Designing a minibinder against a RidA family protein from Cytophagales

A loop glycine, with no side chain to cover its backbone, was the most distinctive residue of this site on a RidA family protein from Cytophagales. Facing it was a 79-residue binder with two helices.

Target: MFKSLYYLTFTFTVFLVSCNSQSNPTTNEGAKTEAATEMDEATSKQIIKTDKAPNPVGPYNQAIMAGNTLYLAGQIAIKPESGEMITSSIEEEATQVMNNLKAILNEGGMDMNNVVHTTIYMTDLNDFGKVNEIYGSYFDNMAPSRVTVGVASLPKGAHLEISMIAVE

Starting binder: NNAGLTPEQQREKERKYLRKKLPQLSDLLTRKAKDIKALQKEVGENDTPEARQELARVQSLYARTAAKYDRALARLNAL

This is the structural model for those sequences.
């Protein structure tokens, strides 16, 4: 059995730190300050974006990583590859919504196991059982906390919208 | 849920999760490395603040993902 193949060291050298042979305190402070400034901007809030989820249609991002917490925008059943809305059934709509959220989670290096809270918006709560079955199939451990509410309408005539909060 | 699981059953469940997770993180790192290479070329050809910001953003996400991969591998080796 090749268990050792699962433990291959994965090393990437894509970051040039300006560590030259000169022991220059100003260079270290300058490099630290510039790298820290770029890193602080990137690490205080980081935009998560992927073409495997629908492009935003307004002034928002697909998700923001703040520290170890990922805040996902509400998703409706738009296919990322075509921009088309799923209108065929609530089951297919729920599947597309969950797949859009999953793609965003994966771009952040997370999965459904990291989700601690979901909010579900529905235009017809009679669909609750069908939506709940699809939604539940994405969790194989502890399900997150959840709010489910009925609403008068959703963008683009959607029947379902789901947002999530995930934690490392 | 760990309710009703023995300690060894809990460890085996975690091993199974990590064995699935590690390839997913590796694939993500490979994709981000490709993106970084393309962005480094773009900055070299057309150095703009926007291109530099995008490169820095992806490099930061790569480093975060690499650290997660290393922790997951260490955890799997400890189980």
């Amino acid at each position: 059995m090749f268990k050792s193949l699962y433990y291959l060291t994965f090393t990437f050298t894509v970051f040039l730190v300006s560590c030259n042979s000169q022991s220059n305190p100003t260079t270290n402070e300058g490099a630290k300050t510039e790298a820290a400034t770029e890193m602080d901007e990137a690490t205080s809030k980081q935009i998560i974006k992927t073409d495997k989820a629908p492009n935003p249609v307004g002034p928002y991002n697909q998700a923001i990583m703040a520290g170890n917490t990922l805040y996902l925008a509400g998703q409706i059943a738009i296919k990322p590859e075509s921009g088309e809305m799923i209108t065929s059934s609530i089951e297919e709509e729920a599947t597309q919504v969950m797949n859009n959220l999953k793609a965003i989670l994966n771009e952040g290096g997370m999965d459904m196991n990291n989700v601690v809270h979901t909010t579900i918006y529905m235009t017809d709560l009679n669909d609750f059982g069908k939506v709940n079955e699809i939604y539940g199939s994405y969790f194989d451990n502890m399900a997150p906390s959840r709010v489910t509410v009925g609403v008068a309408s959703l963008p683009k005539g959607a029947h379902l919208e789901i947002s999530m909060i995930a934690v490392e | 849920n760990n309710a009703g699981l023995t300690p060894e059953q809990q460890r085996e469940k975690e091993r199974k999760y990590l064995r699935k997770k590690l390839p997913q993180l590796s694939d993500l790192l490979t994709r981000k490395a490709k993106d970084i290479k393309a962005l480094q070329k773009e900055v070299g050809e057309n150095d703009t603040p926007e291109a530099r910001q995008e490169l820095a953003r992806v490099q930061s996400l790569y480093a975060r993902t690499a650290a997660k991969y290393d922790r997951a591998l260490a955890r799997l080796n400890a189980l």

That glycine, the target's Gly109, lay between the acidic Glu107 and Asp111. The binder's first helix covered this stretch, while its second met the target's Gln46 to Lys49, Met65 and Glu168. All structures and binding outcomes here were computed, not measured. Each variant was made from the baseline, the best design up to that point, and every swap was in the binder.

1. The Glu54Phe + Arg71Asp variant's affinity was estimated to be far below the baseline's. In the second helix, Glu54 had formed a salt bridge with the target's Lys49, and Arg71 another with its Glu168. Phenylalanine cannot pair charges, and aspartate would face a like charge. The variant could not be placed reliably on the target, and neither swap could be blamed alone.

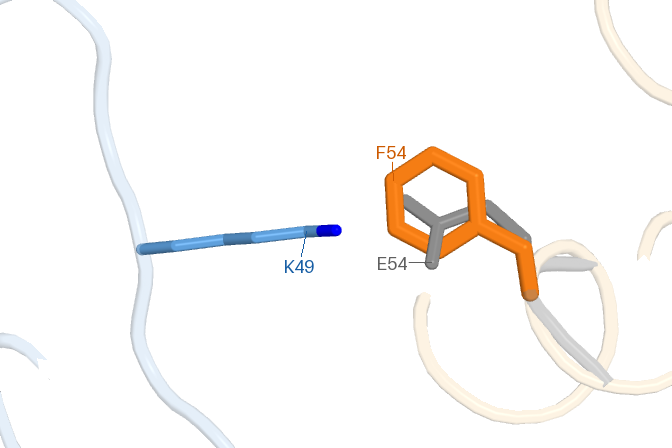
Glu54Phe by the target's Lys49, with the variant laid onto the earlier pose (old side chain gray, new one orange, target residues blue). Here and below, any dashes link polar atoms that lie close in one sampled model; the text goes by what most predictions agree on, which may be fewer bonds.

2. Against the baseline, Leu73Trp lost on predicted affinity. Leu73, late in the second helix, had only grazed the target's Tyr6, and the larger tryptophan found no lasting partner. The binder shifted, bringing its Leu29 against Tyr6, but these contacts did not explain the loss.

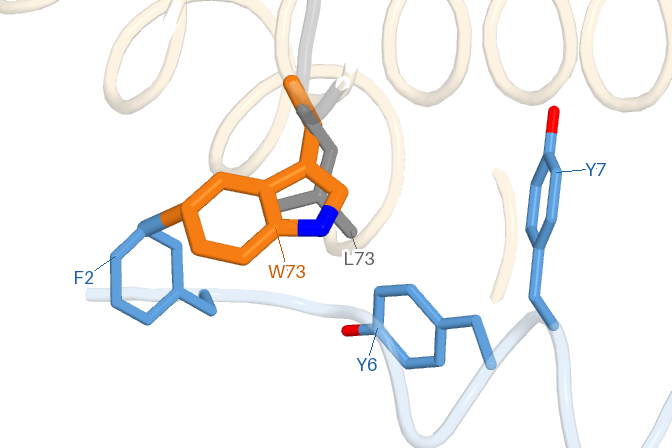
Leu73Trp with the target's Phe2, Tyr6 and Tyr7.

3. After Glu54Arg + Tyr62Arg, the binder was predicted to hold on far more loosely than the baseline. Glu54 had paired with the target's Lys49, and Tyr62, also in the second helix, had rested against its Phe12. Arginine could repel the lysine and replace the aromatic contact poorly, but no trustworthy complex emerged, and the two effects could not be separated.

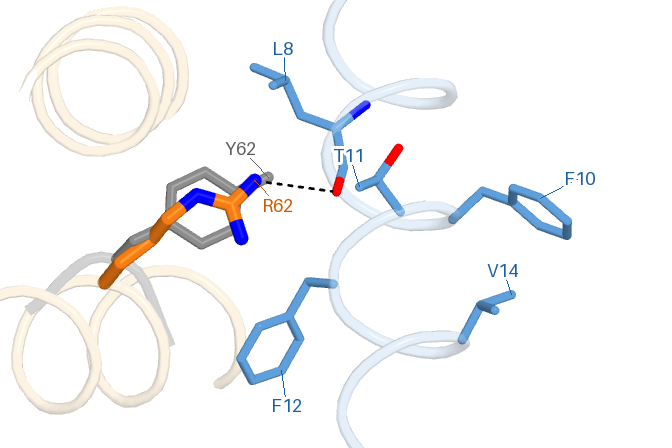
Tyr62Arg with the target's Leu8, Phe10, Thr11, Phe12 and Val14.

4. Lys68Met improved binding in the model. From the second helix, Lys68 had hydrogen-bonded to the backbone of the target's Gly109 and met Glu168 through both packing and a salt bridge. In a shifted pose, methionine simply lay against both residues. Burying a charge means stripping away its water, so a flexible nonpolar chain may have covered this spot more cheaply. The variant became the baseline.

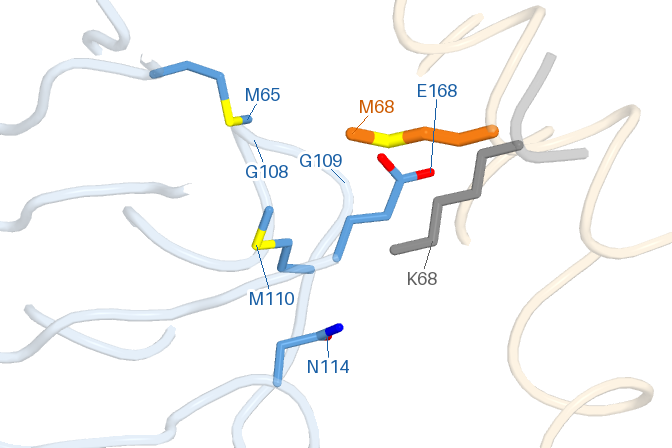
Lys68Met with target residues including Met65, Gly109 and Glu168.

5. For Pro23Lys + Arg64His, computed affinity rose above the baseline's. Neither residue at position 23, in the first helix, kept contact with the target. In the second helix, His64 preserved arginine's contact with the target's Met65 and its hydrogen bond to the Gly67 backbone, but packed against Gln46 instead of hydrogen-bonding to it. As the binder moved, its Gln24 gained hydrogen bonds to the backbone of the target's Asn106 and Met110. Removing proline may have steadied the helix, or histidine may have fitted better. Both swaps were carried forward.

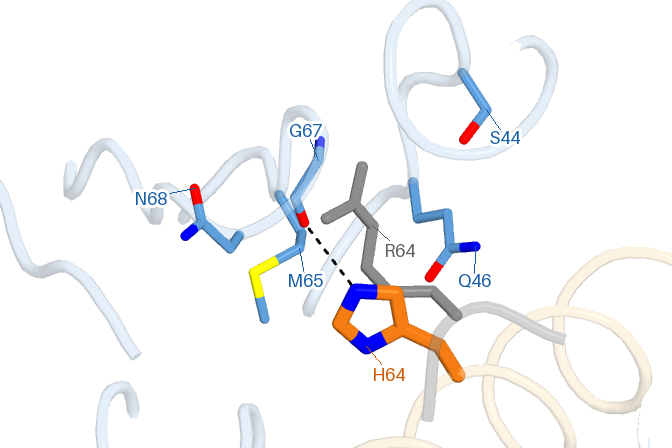
Arg64His with target residues including Gln46, Met65 and Gly67.

6. The binder with Glu54Gln was expected to bind less avidly than the baseline. Glutamine has nearly glutamate's shape without its charge, and the salt bridge to the target's Lys49 vanished. The pose changed, and the binder's Arg57 let go of Lys49 and the Ile47 backbone. Glu54's negative charge had probably helped Arg57 tolerate sitting beside a lysine.

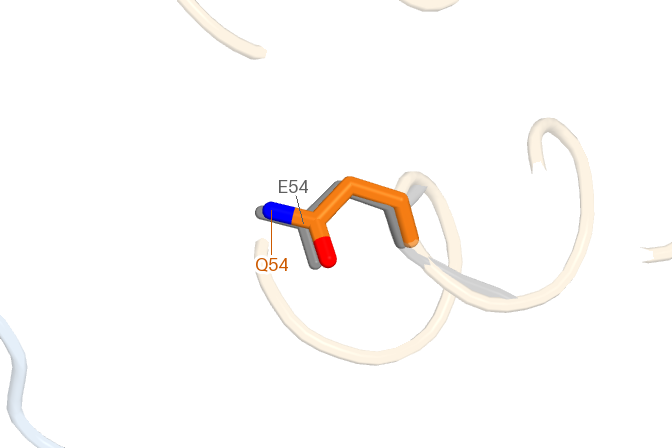
Glu54Gln, with the old binder laid onto the new pose and no target residue near enough to draw.

7. The Leu28Asp variant's estimated affinity was much lower than the baseline's. Leu28, in the first helix, had brushed the target's Asn106, Glu107 and Gly109. Aspartate put a negative charge beside Glu107, and repulsion likely drove the shift that followed. The binder's Met68 gained contact with the target's Met110, but its Arg31 lost a salt bridge to Glu107, Gln24 lost its bond to Asn106, and Leu61 left Gln46.

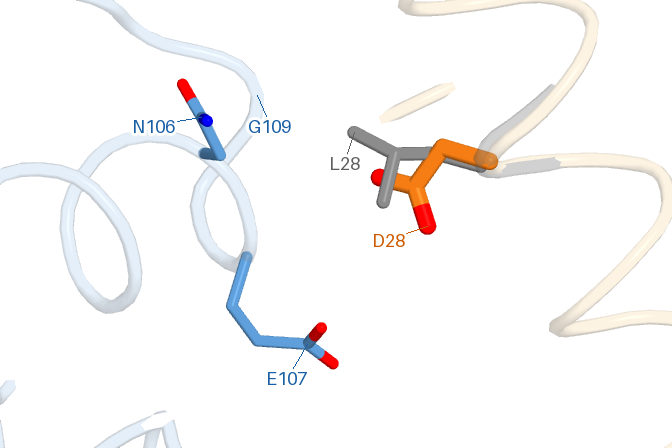
Leu28Asp with the target's Asn106, Glu107 and Gly109, the old binder laid onto the new pose.

8. Met68Arg lost to the baseline on modelled affinity. Arginine traded methionine's packing for a salt bridge with the target's Glu168 and hydrogen bonds to the backbone of Gly108 and Gly109. In the altered pose, the binder's Lys20 and Gln24 reached the target's Asp111, while Tyr17 and Lys21 lost it. As with the original lysine, polar bonds here seemed worth less than methionine's fit.

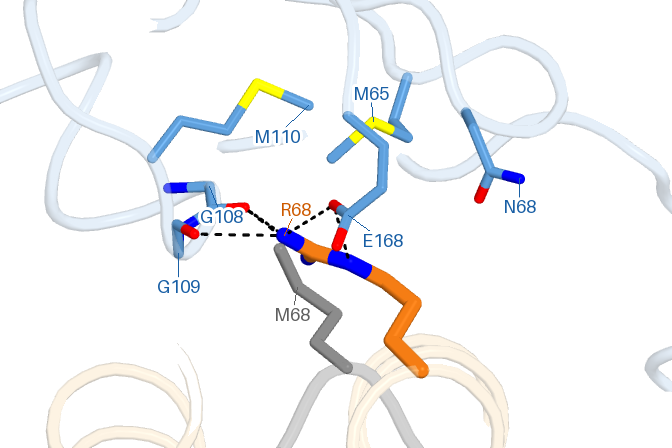
Met68Arg with target residues including Gly108, Gly109 and Glu168.

9. After Leu61Phe + Met68His, the predicted grip was far looser than the baseline's. Leu61, in the second helix, had packed against the target's Gln46 and Ile48. Phenylalanine kept Ile48 but exchanged Gln46 for Gly108, while His68 kept Glu168 but missed Gly109. The shifted binder gained hydrogen bonds elsewhere and lost the one from its Gln24 to the target's Asn106. Either rigid ring could have spoiled the fit.

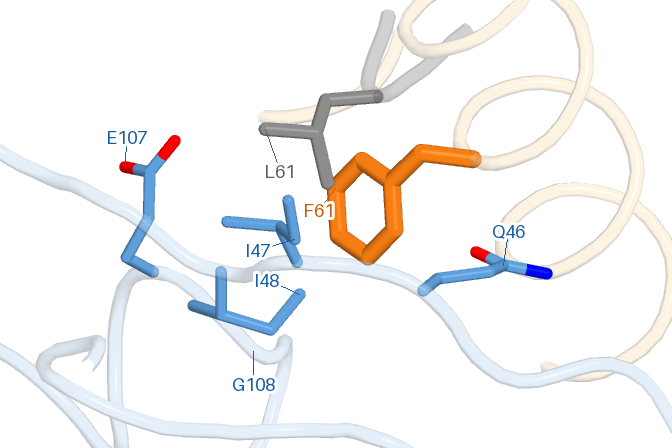
Leu61Phe with target residues including Gln46, Ile48 and Gly108.

10. Leu25Ser hurt computed binding badly. Leu25, in the first helix, had lain against the target's Gly109, whose bare backbone allows a close approach. Small, polar serine made no lasting contact. The binder moved, breaking its links from Lys21 to the target's Asp111, Gln24 to Asn106 and His64 to Gln46, which suggested that this leucine helped seat both helices.

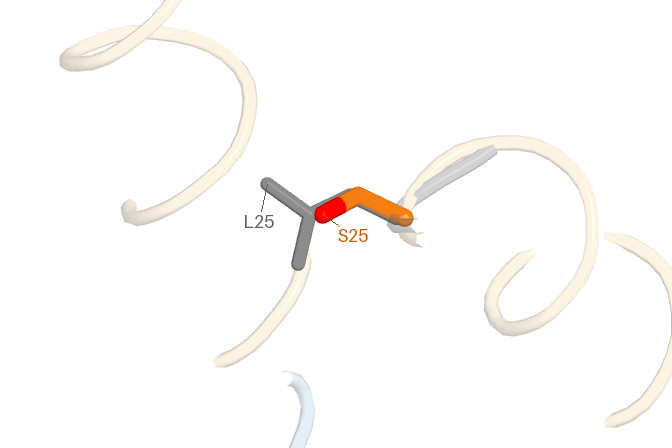
Leu25Ser, with the old binder laid onto the new pose and no target residue within drawing range.

11. For Met68Thr, predicted affinity fell relative to the baseline. Threonine touched and hydrogen-bonded to the target's Glu168 but seemed too short to reach Gly109. The binder's His64 left the target's Gln46 for Glu168, and Gln24 lost its bond to Asn106. Again, a polar bond apparently could not replace methionine's packing.

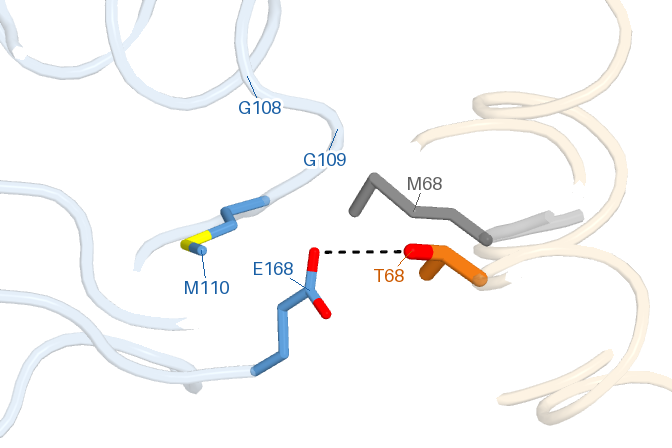
Met68Thr with the target's Gly108, Gly109, Met110 and Glu168.

12. The binder with Leu61Lys was expected to bind far less avidly than the baseline. Lysine still touched the target's Gln46 and hydrogen-bonded to the Ile47 backbone, but gave up the hydrophobic Ile48. As the pose changed, the binder's Glu54 and Arg57 both lost the target's Lys49, and Arg57 also lost Ile47. Charge seemed a poor substitute for leucine's nonpolar surface.

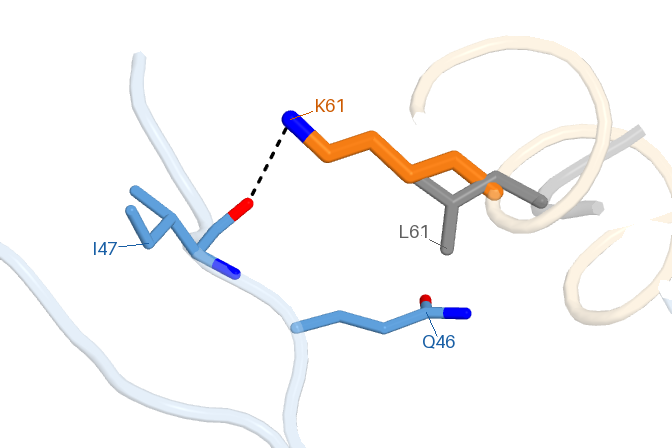
Leu61Lys with the target's Gln46 and Ile47, the old binder laid onto the new pose.

13. Affinity for Glu54Ala + Leu61Tyr was estimated to be far below the baseline's. Alanine could not pair with the target's Lys49, and the binder's Arg57 again came away as the pose shifted. Tyrosine packed against the target's Ile48 and hydrogen-bonded to the Glu107 backbone but, like phenylalanine, missed Gln46. Both swaps plausibly contributed.

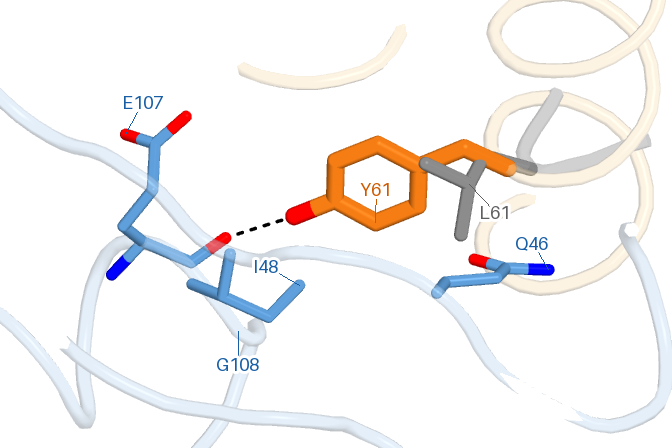
Leu61Tyr with the target's Gln46, Ile48, Glu107 and Gly108, the old binder laid onto the new pose.

14. Against the baseline, Lys32Arg won on predicted affinity. Lys32, in the first helix, had formed a salt bridge with the target's Glu107. In an adjusted pose, arginine kept that bridge and added a hydrogen bond to the same residue's backbone. Its broad guanidinium group can donate in several directions, which probably explained the gain. This variant became the baseline.

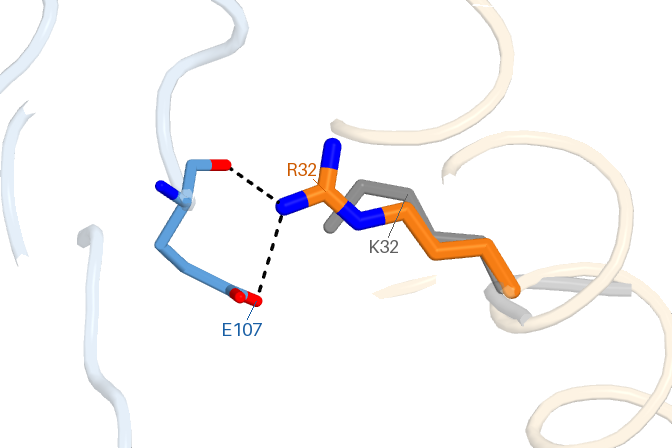
Lys32Arg with the target's Glu107, the old binder laid onto the new pose.

15. After Lys21Leu + Leu55Met, the modelled hold was looser than the baseline's. Lys21, in the first helix, had hydrogen-bonded to the backbone of the target's Gly109 and paired with Asp111, whereas leucine only skimmed Gly109. Position 55, in the second helix, had no stable contact before or after. Other contacts came and went as the binder moved. Losing lysine's bonds was the likelier cause, though that swap was not tested alone.

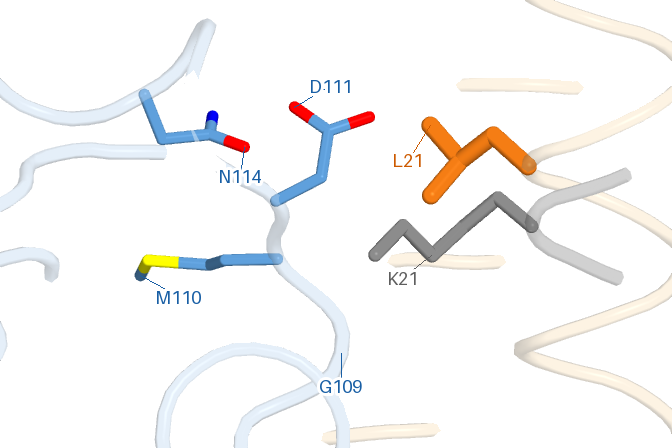
Lys21Leu with the target's Gly109, Met110, Asp111 and Asn114.

16. Arg75Lys left predicted binding about level with the baseline. Near the end of the second helix, neither side chain engaged the target steadily, so exchanging one positive residue for another seemed to matter little, although the pose moved. The swap was not kept.

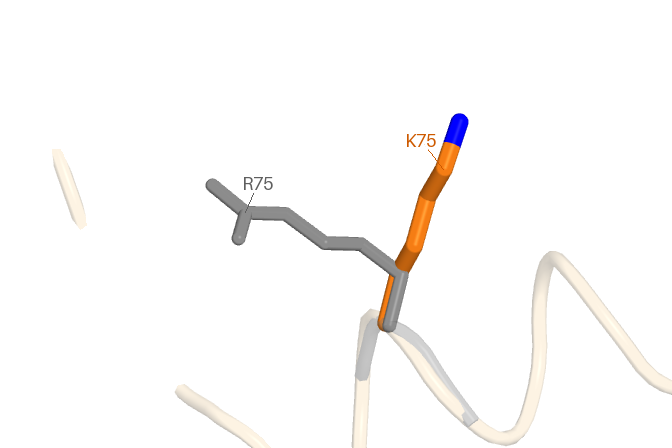
Arg75Lys, with no target residue close enough to draw.

The best design was variant 14, carrying Pro23Lys + Lys32Arg + Arg64His + Lys68Met. It was predicted to bind far better than the starting design, with a confidently modelled interface.

Final binder: NNAGLTPEQQREKERKYLRKKLKQLSDLLTRRAKDIKALQKEVGENDTPEARQELARVQSLYAHTAAMYDRALARLNAL

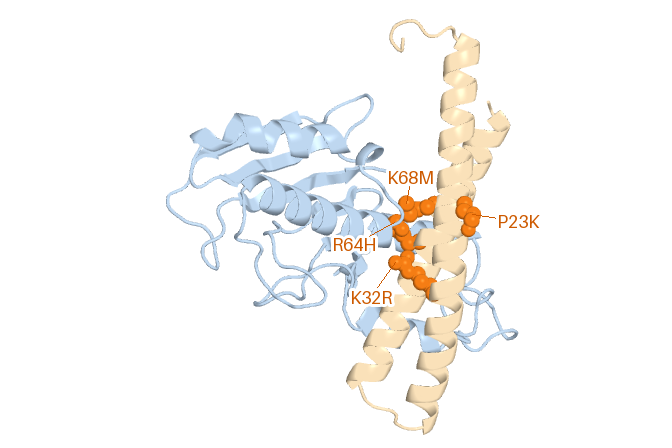
The whole final complex, with the target pale blue, the binder pale orange and the swapped side chains as orange spheres.

For this target, the predictions favored nonpolar packing flanked by complementary charges. At the center, they favored the binder's Leu25 and Met68 against the target's Gly109, Leu61 against Gln46 and Ile48, and Leu28 beside Glu107. Around these, they favored Arg32 at the target's Glu107, an acidic residue at position 54 for Lys49, and probably Lys21 at Asp111. His64 by the target's Met65 and Arg71 at Glu168 also belonged to the best interface, though neither was tested alone. The predictions argued against an acid at binder position 28, a small polar residue at 25, loss of the negative charge at 54, charged or short polar residues at 68, and lysine or, less certainly, aromatic rings at 61.